Client: The target is acyl carrier protein: MAATQEEIVAGLAEIVNEIAGIPVEDVQLDKSFTDDLDVDSLSMVEVVVAAEERFDVKIPDEDVKNLKTVGDAADYIQKHQG

The starting minibinder is: SRAERIMIEVLQEIKEVRDPEHRRLLLAIMRQAKRLRRRGKLTLRVARAARRIFEARGGPTLEALREILRFLRAANAQ

Predicted complex (target, then binder):
């Protein structure tokens, strides 16, 4: 079942909160994982792995570097689910 | 850090194997690596040892992942 953008953003917020301790309300579309939310590089690998599992999507390393913001990630996940 | 970079490279290669058992081991390995980092013990020596295990087994085989996990758990137990 494909998730809506709202569901994806909510799921990403839960993942980032669990892994990096970032408040769920701070995880917004225009926020950069690394620059705005301070998710470090090792934690980013964990976030990507968790997102792949939660949304049943494949995010190759080459595409990860293009996913700077929460919105980038949500768009990618929505487009590539299933 | 250089130790984190080496560890991230190993983790990323494991991540590309999409098998469920590999994914479970990957998550366990990541938990141990983060714990070592929090304790200031994710050293260059530890990261290089993990990479050597990976390379000695010819890549991200289940045997390699289990050995890496065992090694990191032992490092966290010290």
């Amino acid at each position: 079942m494909a998730a809506t953008q709202e569901e994806i953003v909510a799921g990403l917020a839960e993942i980032v909160n669990e892994i990096a301790g970032i408040p769920v309300e701070d995880v917004q579309l225009d926020k950069s994982f690394t620059d705005d939310l301070d998710v470090d590089s090792l934690s980013m690998v964990e976030v990507v792995v968790a997102a792949e599992e939660r949304f049943d999507v494949k995010i190759p390393d080459e595409d990860v570097k293009n996913l700077k913001t929460v919105g980038d990630a949500a768009d990618y996940i929505q487009k590539h689910q299933g | 850090s250089r130790a984190e970079r080496i560890m991230i490279e190993v983790l990323q290669e494991i991540k590309e194997v999409r098998d469920p058992e590999h994914r479970r081991l990957l998550l366990a390995i990541m938990r141990q690596a983060k714990r070592l980092r929090r304790r200031g013990k994710l050293t260059l020596r530890v990261a290089r040892a993990a990479r050597r295990i990976f390379e000695a087994r010819g890549g991200p085989t289940l045997e390699a992942l289990r050995e890496i996990l065992r090694f990191l758990r032992a490092a966290n137990a010290q």

How does it sit?

Consultant: Every structure and outcome here is computed, not measured. Two binder helices lie against a mostly helical face of the target, where hydrophobic L42, V45, V48 and V49 are bordered by acidic residues. The binder covers that patch with I8 and K15 from its first helix and L26, L27 and M30 from its second. Binder K15, R18 and R23 form salt bridges to target E52, while K34 pairs with target E46 and R37 with target D40. Each mutant is compared with the parent, the best design so far.

Client: True or false: Q12R weakens predicted binding.

Consultant: False; it barely shifts, and the parent stays. Glutamine on the first helix rests against target D61, and arginine does the same. The opposite charges look promising, but no salt bridge appears.

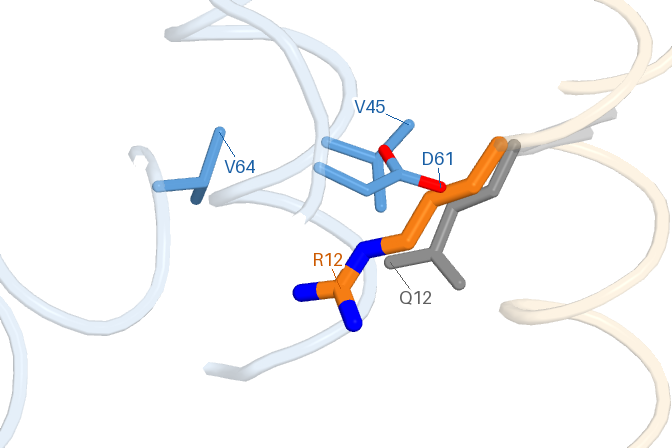
Q12R beside target V45, D61 and V64, with the old side chain gray, the new one orange and target residues blue. Each close-up shows one of several predicted models, with close polar atoms joined by dashes; some don't hold up in repeat predictions, and the text doesn't count them.

Client: Would M30W change predicted binding?

Consultant: Yes, it weakens, so methionine stays. From the second helix, M30 lies against target V45 and E46. The mutant cannot be placed reliably, but a reasonable inference is that tryptophan's rigid double ring is too bulky here.

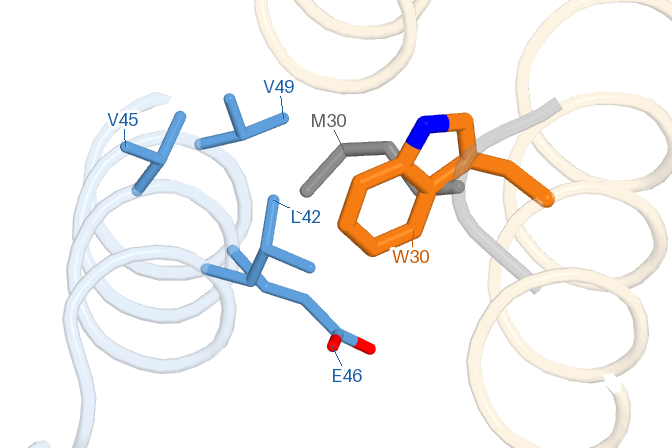
M30W with target L42, V45, E46 and V49.

Client: Is the R37L mutant expected to bind worse?

Consultant: No, about equally, and the swap is not kept. Leucine gives up this second-helix arginine's salt bridge to target D40 but still touches target L42. Elsewhere, binder E16 gains contact with target D61, and K34 loses contact with target L42. The bridge seems dispensable when leucine takes its place.

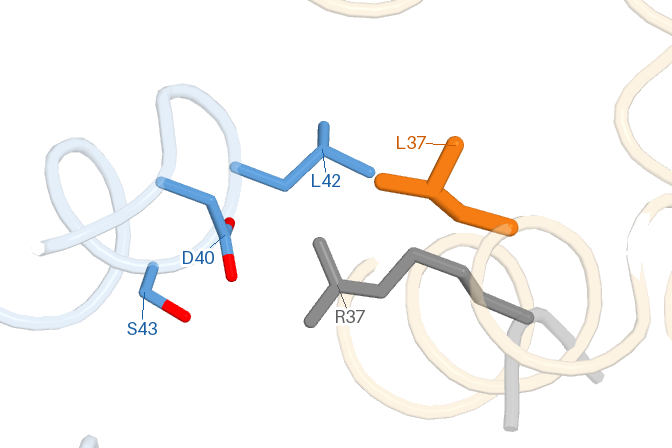
R37L near target D40, L42 and S43.

Client: True or false: swapping E16R and L42M into the binder weakens predicted binding.

Consultant: False; there is little change, and the parent stands. On the first helix, E16R removes a negative charge near target D61, though arginine only grazes it. The binder's own L42, in a loop, brushes target L42, whereas methionine finds no lasting contact. Binder I8 also loses touch with target V45, so gains and losses may cancel.

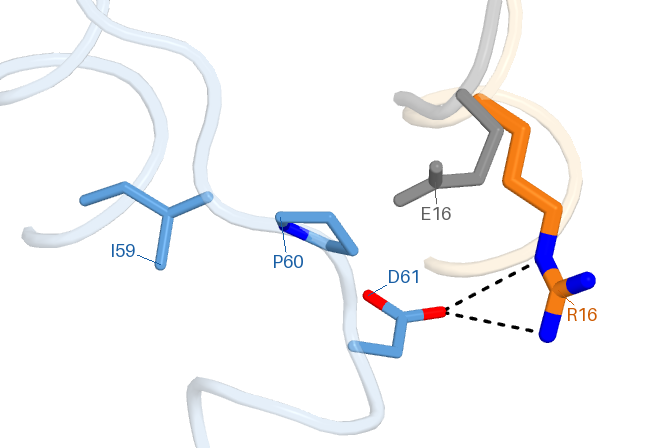
E16R near target I59, P60 and D61.

Client: Would K15T with R18G bind any differently in the prediction?

Consultant: Yes, more weakly, so neither is kept. K15 lies across target V48 and V49, pairs with E52 and hydrogen-bonds to the backbone of I59. Binder R18, in the following loop, meets target E52 and K58. The mutant has no dependable placement; both replacements are probably too short for those jobs, though their effects cannot be separated.

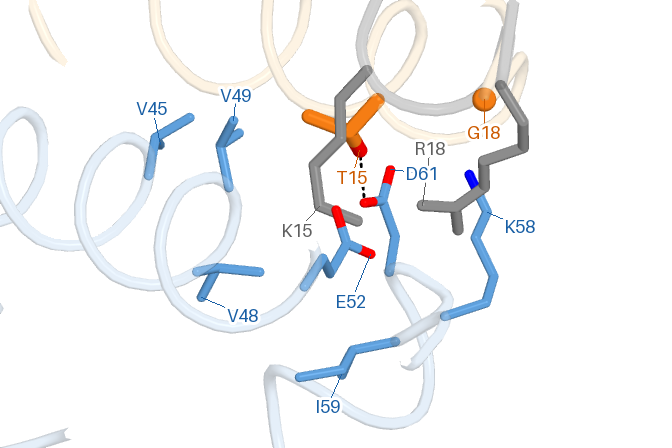
K15T and R18G with target V45, V48, V49, E52, K58, I59 and D61.

Client: Is the Q12H mutant predicted to bind worse?

Consultant: No, about the same, so glutamine stays. Histidine keeps the contact with target D61, adds a hydrogen bond to it and reaches target V45. Those extra contacts bring no clear benefit.

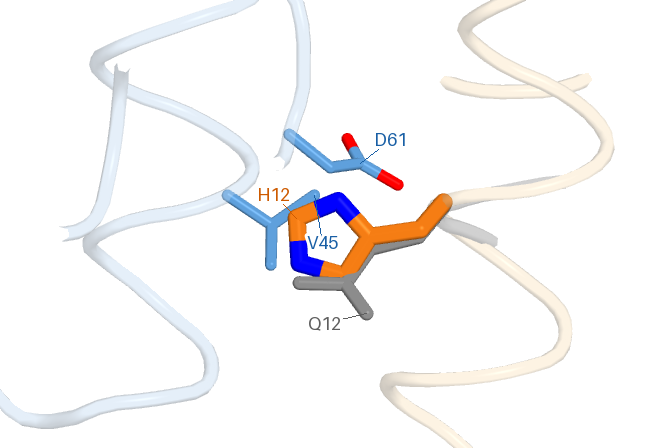
Q12H beside target V45 and D61.

Client: True or false: E16L with R18V makes a weaker predicted binder.

Consultant: True, and both are dropped. Leucine removes the charge clash with target D61, but valine cannot reproduce R18's salt bridge to target E52. Losing reach in the loop may be the cost, although the mutant's placement is uncertain and neither swap is isolated.

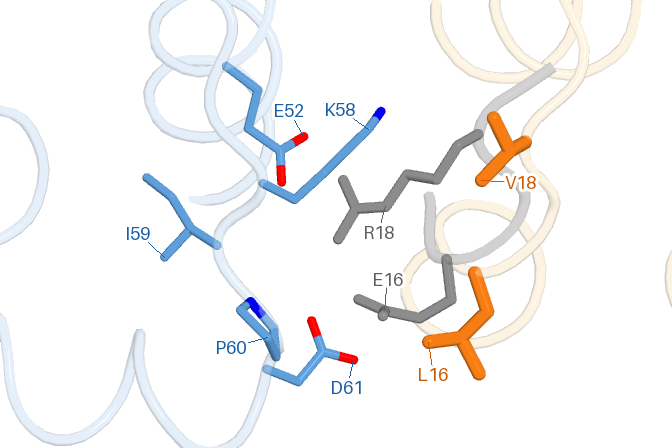
R18V and E16L with target E52, K58, I59, P60 and D61.

Client: Would L11Y with R37Q alter predicted binding?

Consultant: Yes, it weakens, and the parent stays. First-helix L11 just brushes target L42 and V45, while R37 pairs with target D40. The new contacts are unclear. Since R37L loses that bridge harmlessly, crowding by tyrosine is a suspect, but glutamine may also cover target L42 poorly.

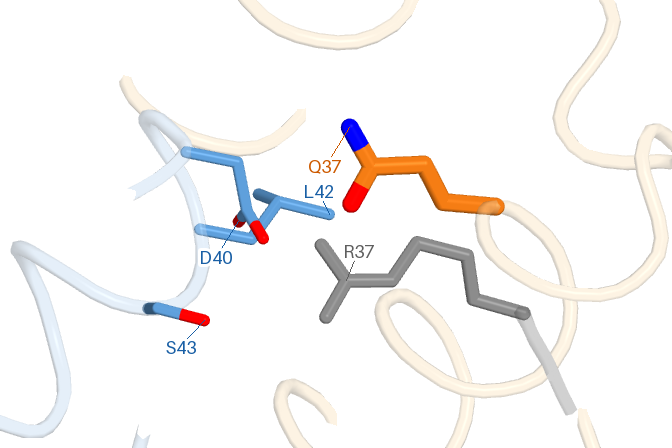
R37Q near target D40, L42 and S43.

Client: Is the mutant with I8V and E16K expected to bind worse?

Consultant: No, better, and it becomes the parent. The smaller valine keeps isoleucine's contacts with target S41, L42 and V45. Lysine hardly touches target D61 but removes the like charge beside it. Relieved repulsion is plausible, yet E16R with L42M gives no gain, so neither swap can take the credit alone.

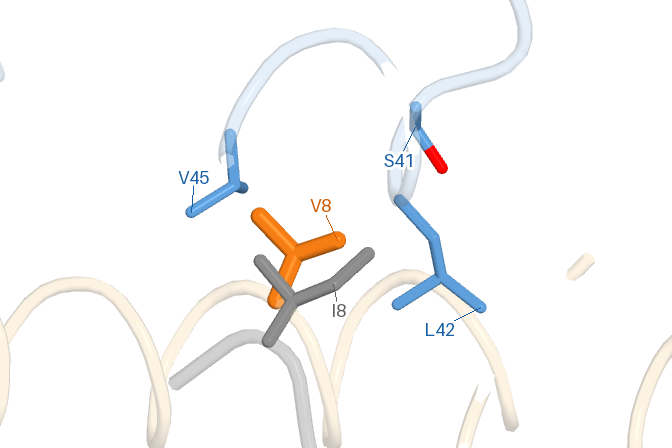
I8V against target S41, L42 and V45.

Client: True or false: Q12E weakens this parent's predicted binding.

Consultant: False; it hardly moves, and the swap is left out. Here glutamine only skims target V45 and D61. Glutamate settles against V45 but brings a like charge near D61, and salt bridges from binder K15 to target E52 and binder R23 to target E53 disappear. The contacts don't explain why this costs so little.

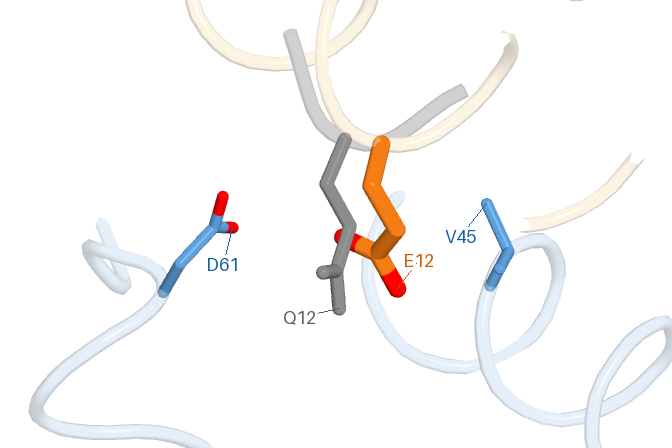
Q12E beside target V45 and D61.

Client: Would R18Y make a difference to predicted binding?

Consultant: Yes, it strengthens, giving a new parent. Arginine pairs with target E52 but puts its positive charge near target K58. Tyrosine hydrogen-bonds to E52 and lies against both. A neutral ring with a hydroxyl probably suits a spot where opposite charges are neighbours.

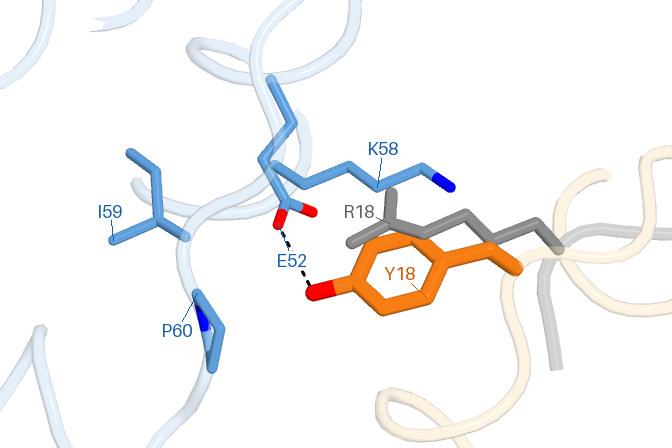
R18Y with target E52, K58, I59 and P60.

Client: Is the mutant with K15Y and L27M predicted to bind worse?

Consultant: Yes, far worse, so neither carries forward. Y15 retains contact with target V48, V49 and the I59 backbone and reaches V64, but trades lysine's salt bridges to target E52 and D61 for uncharged contacts. It hydrogen-bonds to E52, while binder Y18 loses that bond. M27 meets target E46 and V49, where leucine only grazes V49. The lost charge may outweigh the added packing, though the swaps are not separated.

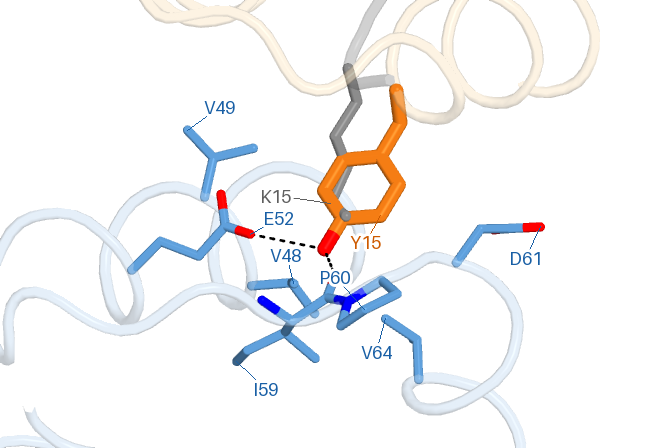
K15Y among target V48, V49, E52, I59, P60, D61 and V64.

Client: True or false: R23L lowers predicted affinity.

Consultant: True, so arginine stays. From the second helix it forms a salt bridge with target E52, whereas leucine scarcely reaches target V49. Binder K15 also loses its bridge to target D61, and K34 its hydrogen bond to the backbone of target I19. This acidic edge appears to prefer a long, positive side chain.

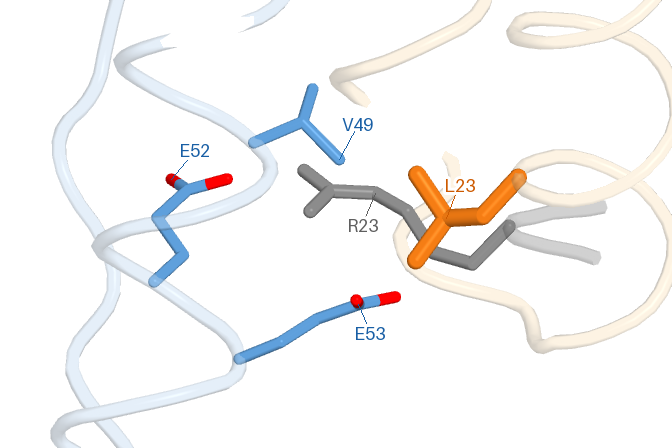
R23L near target V49, E52 and E53.

Client: Would L11R with K34M shift predicted binding?

Consultant: Yes, it becomes far weaker, and both are dropped. K34, on the second helix, pairs with target E46 and hydrogen-bonds to the backbone of target I19; methionine's side chain can do neither. L11R introduces charge near hydrophobic target L42 and V45. Either could hurt, and there is no trustworthy structure to decide between them.

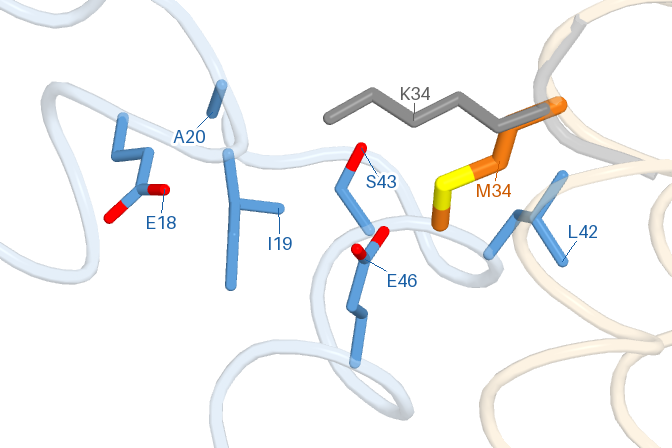
K34M, laid onto the parent's pose, with target E18, I19, A20, L42, S43 and E46.

Client: Is the mutant with Y18E and L26Y expected to bind worse?

Consultant: Yes, much worse, and the parent stands. Glutamate replaces the ring lying against target E52 and K58 with a charge that could repel E52. On the second helix, tyrosine adds bulk where L26 lightly touches target V49. With the mutant's position unresolved, both explanations are inferences.

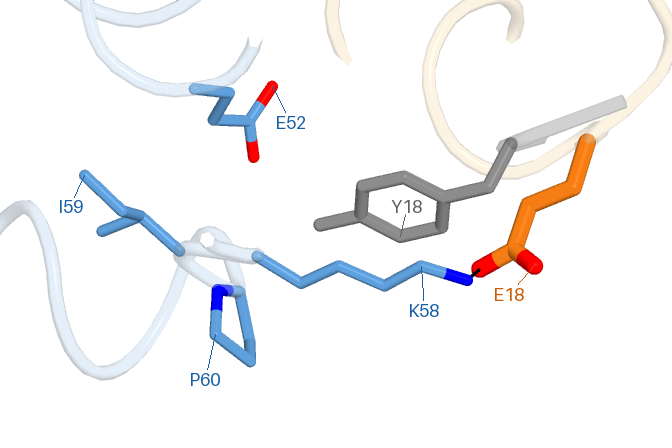
Y18E with target E52, K58, I59 and P60.

Client: True or false: K15A with A33Y weakens predicted binding.

Consultant: True, by a lot, so neither stays. Alanine lacks lysine's reach across target V48 and V49 and its charge for target E52 and D61. Second-helix A33 just meets target L42, and tyrosine may not fit there. No reliable placement emerges to show which matters more.

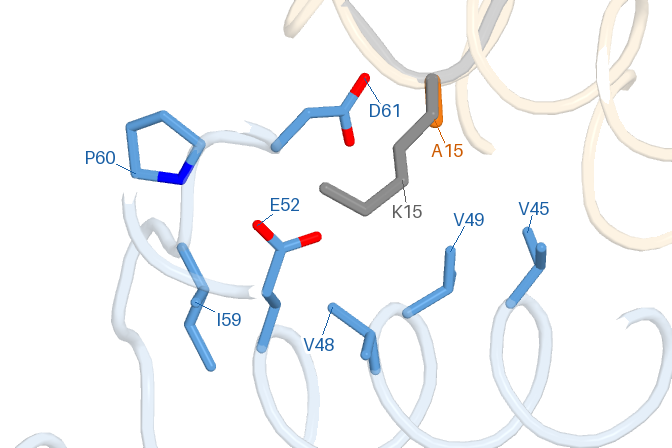
K15A, laid onto the parent's pose, with target V45, V48, V49, E52, I59, P60 and D61.

Client: Would M30I leave predicted binding any different?

Consultant: Yes, far stronger, and this becomes the parent. Isoleucine touches target V45 and E46 just as methionine does, but binder M7 now meets target L42, R31 pairs with target E46, and E4 no longer sits near the like charge of target D40. Given the M30W result, a compact, branched side chain may let the helices seat better.

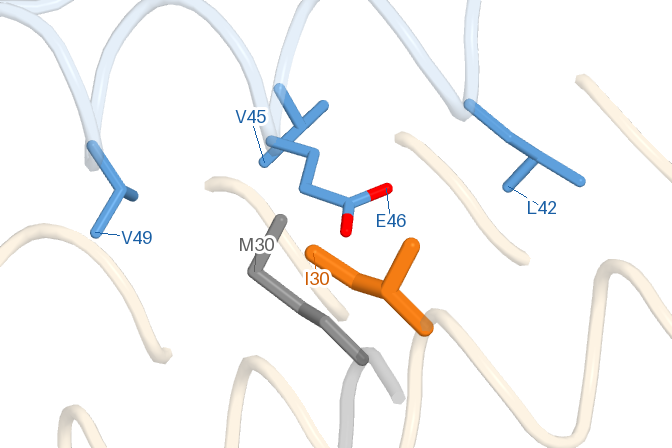
M30I against target L42, V45, E46 and V49.

Client: Is the mutant with K15V and K16R predicted to bind worse?

Consultant: Yes, far worse, and it is set aside. Valine only brushes target V45 and V49, losing lysine's salt bridges and backbone hydrogen bond. R16 gains a bridge to target D61, which K16 only grazes, but binder M7, Q12 and L27 lose packing. A charge next door apparently cannot replace K15.

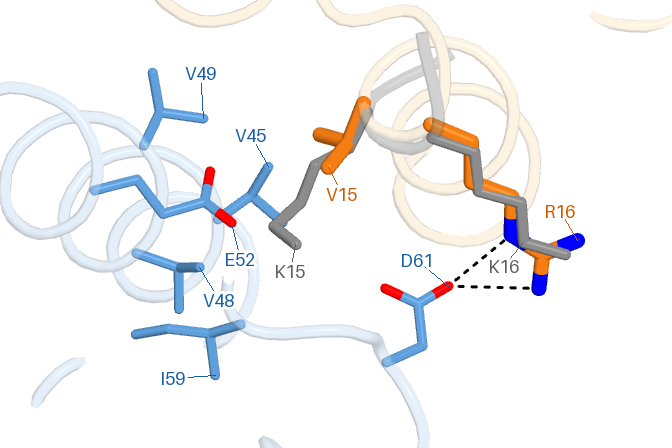
K15V and K16R with target V45, V48, V49, E52, I59 and D61.

Client: Which design comes out best?

Consultant: The one carrying I8V, E16K, R18Y and M30I. Its interface is confidently modelled, and it is predicted to bind far better than the start: SRAERIMVEVLQEIKKVYDPEHRRLLLAIIRQAKRLRRRGKLTLRVARAARRIFEARGGPTLEALREILRFLRAANAQ

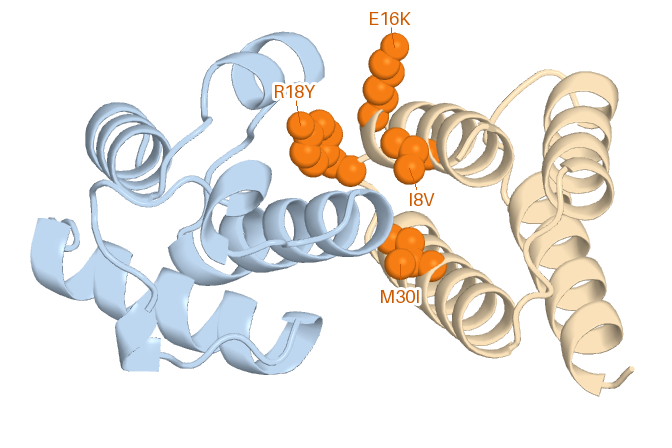
The final complex, with the target pale blue, the binder pale orange and side chains that differ from the start as orange spheres.

Client: What does this target want from a binder?

Consultant: The predictions favor modestly sized hydrophobic side chains over target L42, V45 and V49, supplied by binder M7, V8, L27 and especially I30. Around them, they favor long, positive side chains: R23 for target E52, and R31 and K34 for target E46. Binder K15 combines both roles, with its stem over the valines and its tip at target E52, D61 and the I59 backbone. Every mutant replacing it fares worse, though each carries a second swap. At binder position 18, between target E52 and K58, tyrosine is preferred to arginine.

Binder position 12 tolerates varied polar residues, and 37 accepts leucine. The predictions argue against tryptophan at 30 and leucine at 23. Less directly, paired swaps warn against shortening 18 or making it acidic, removing the charge at 34, adding charge at 11, or placing large rings at 11, 26 or 33.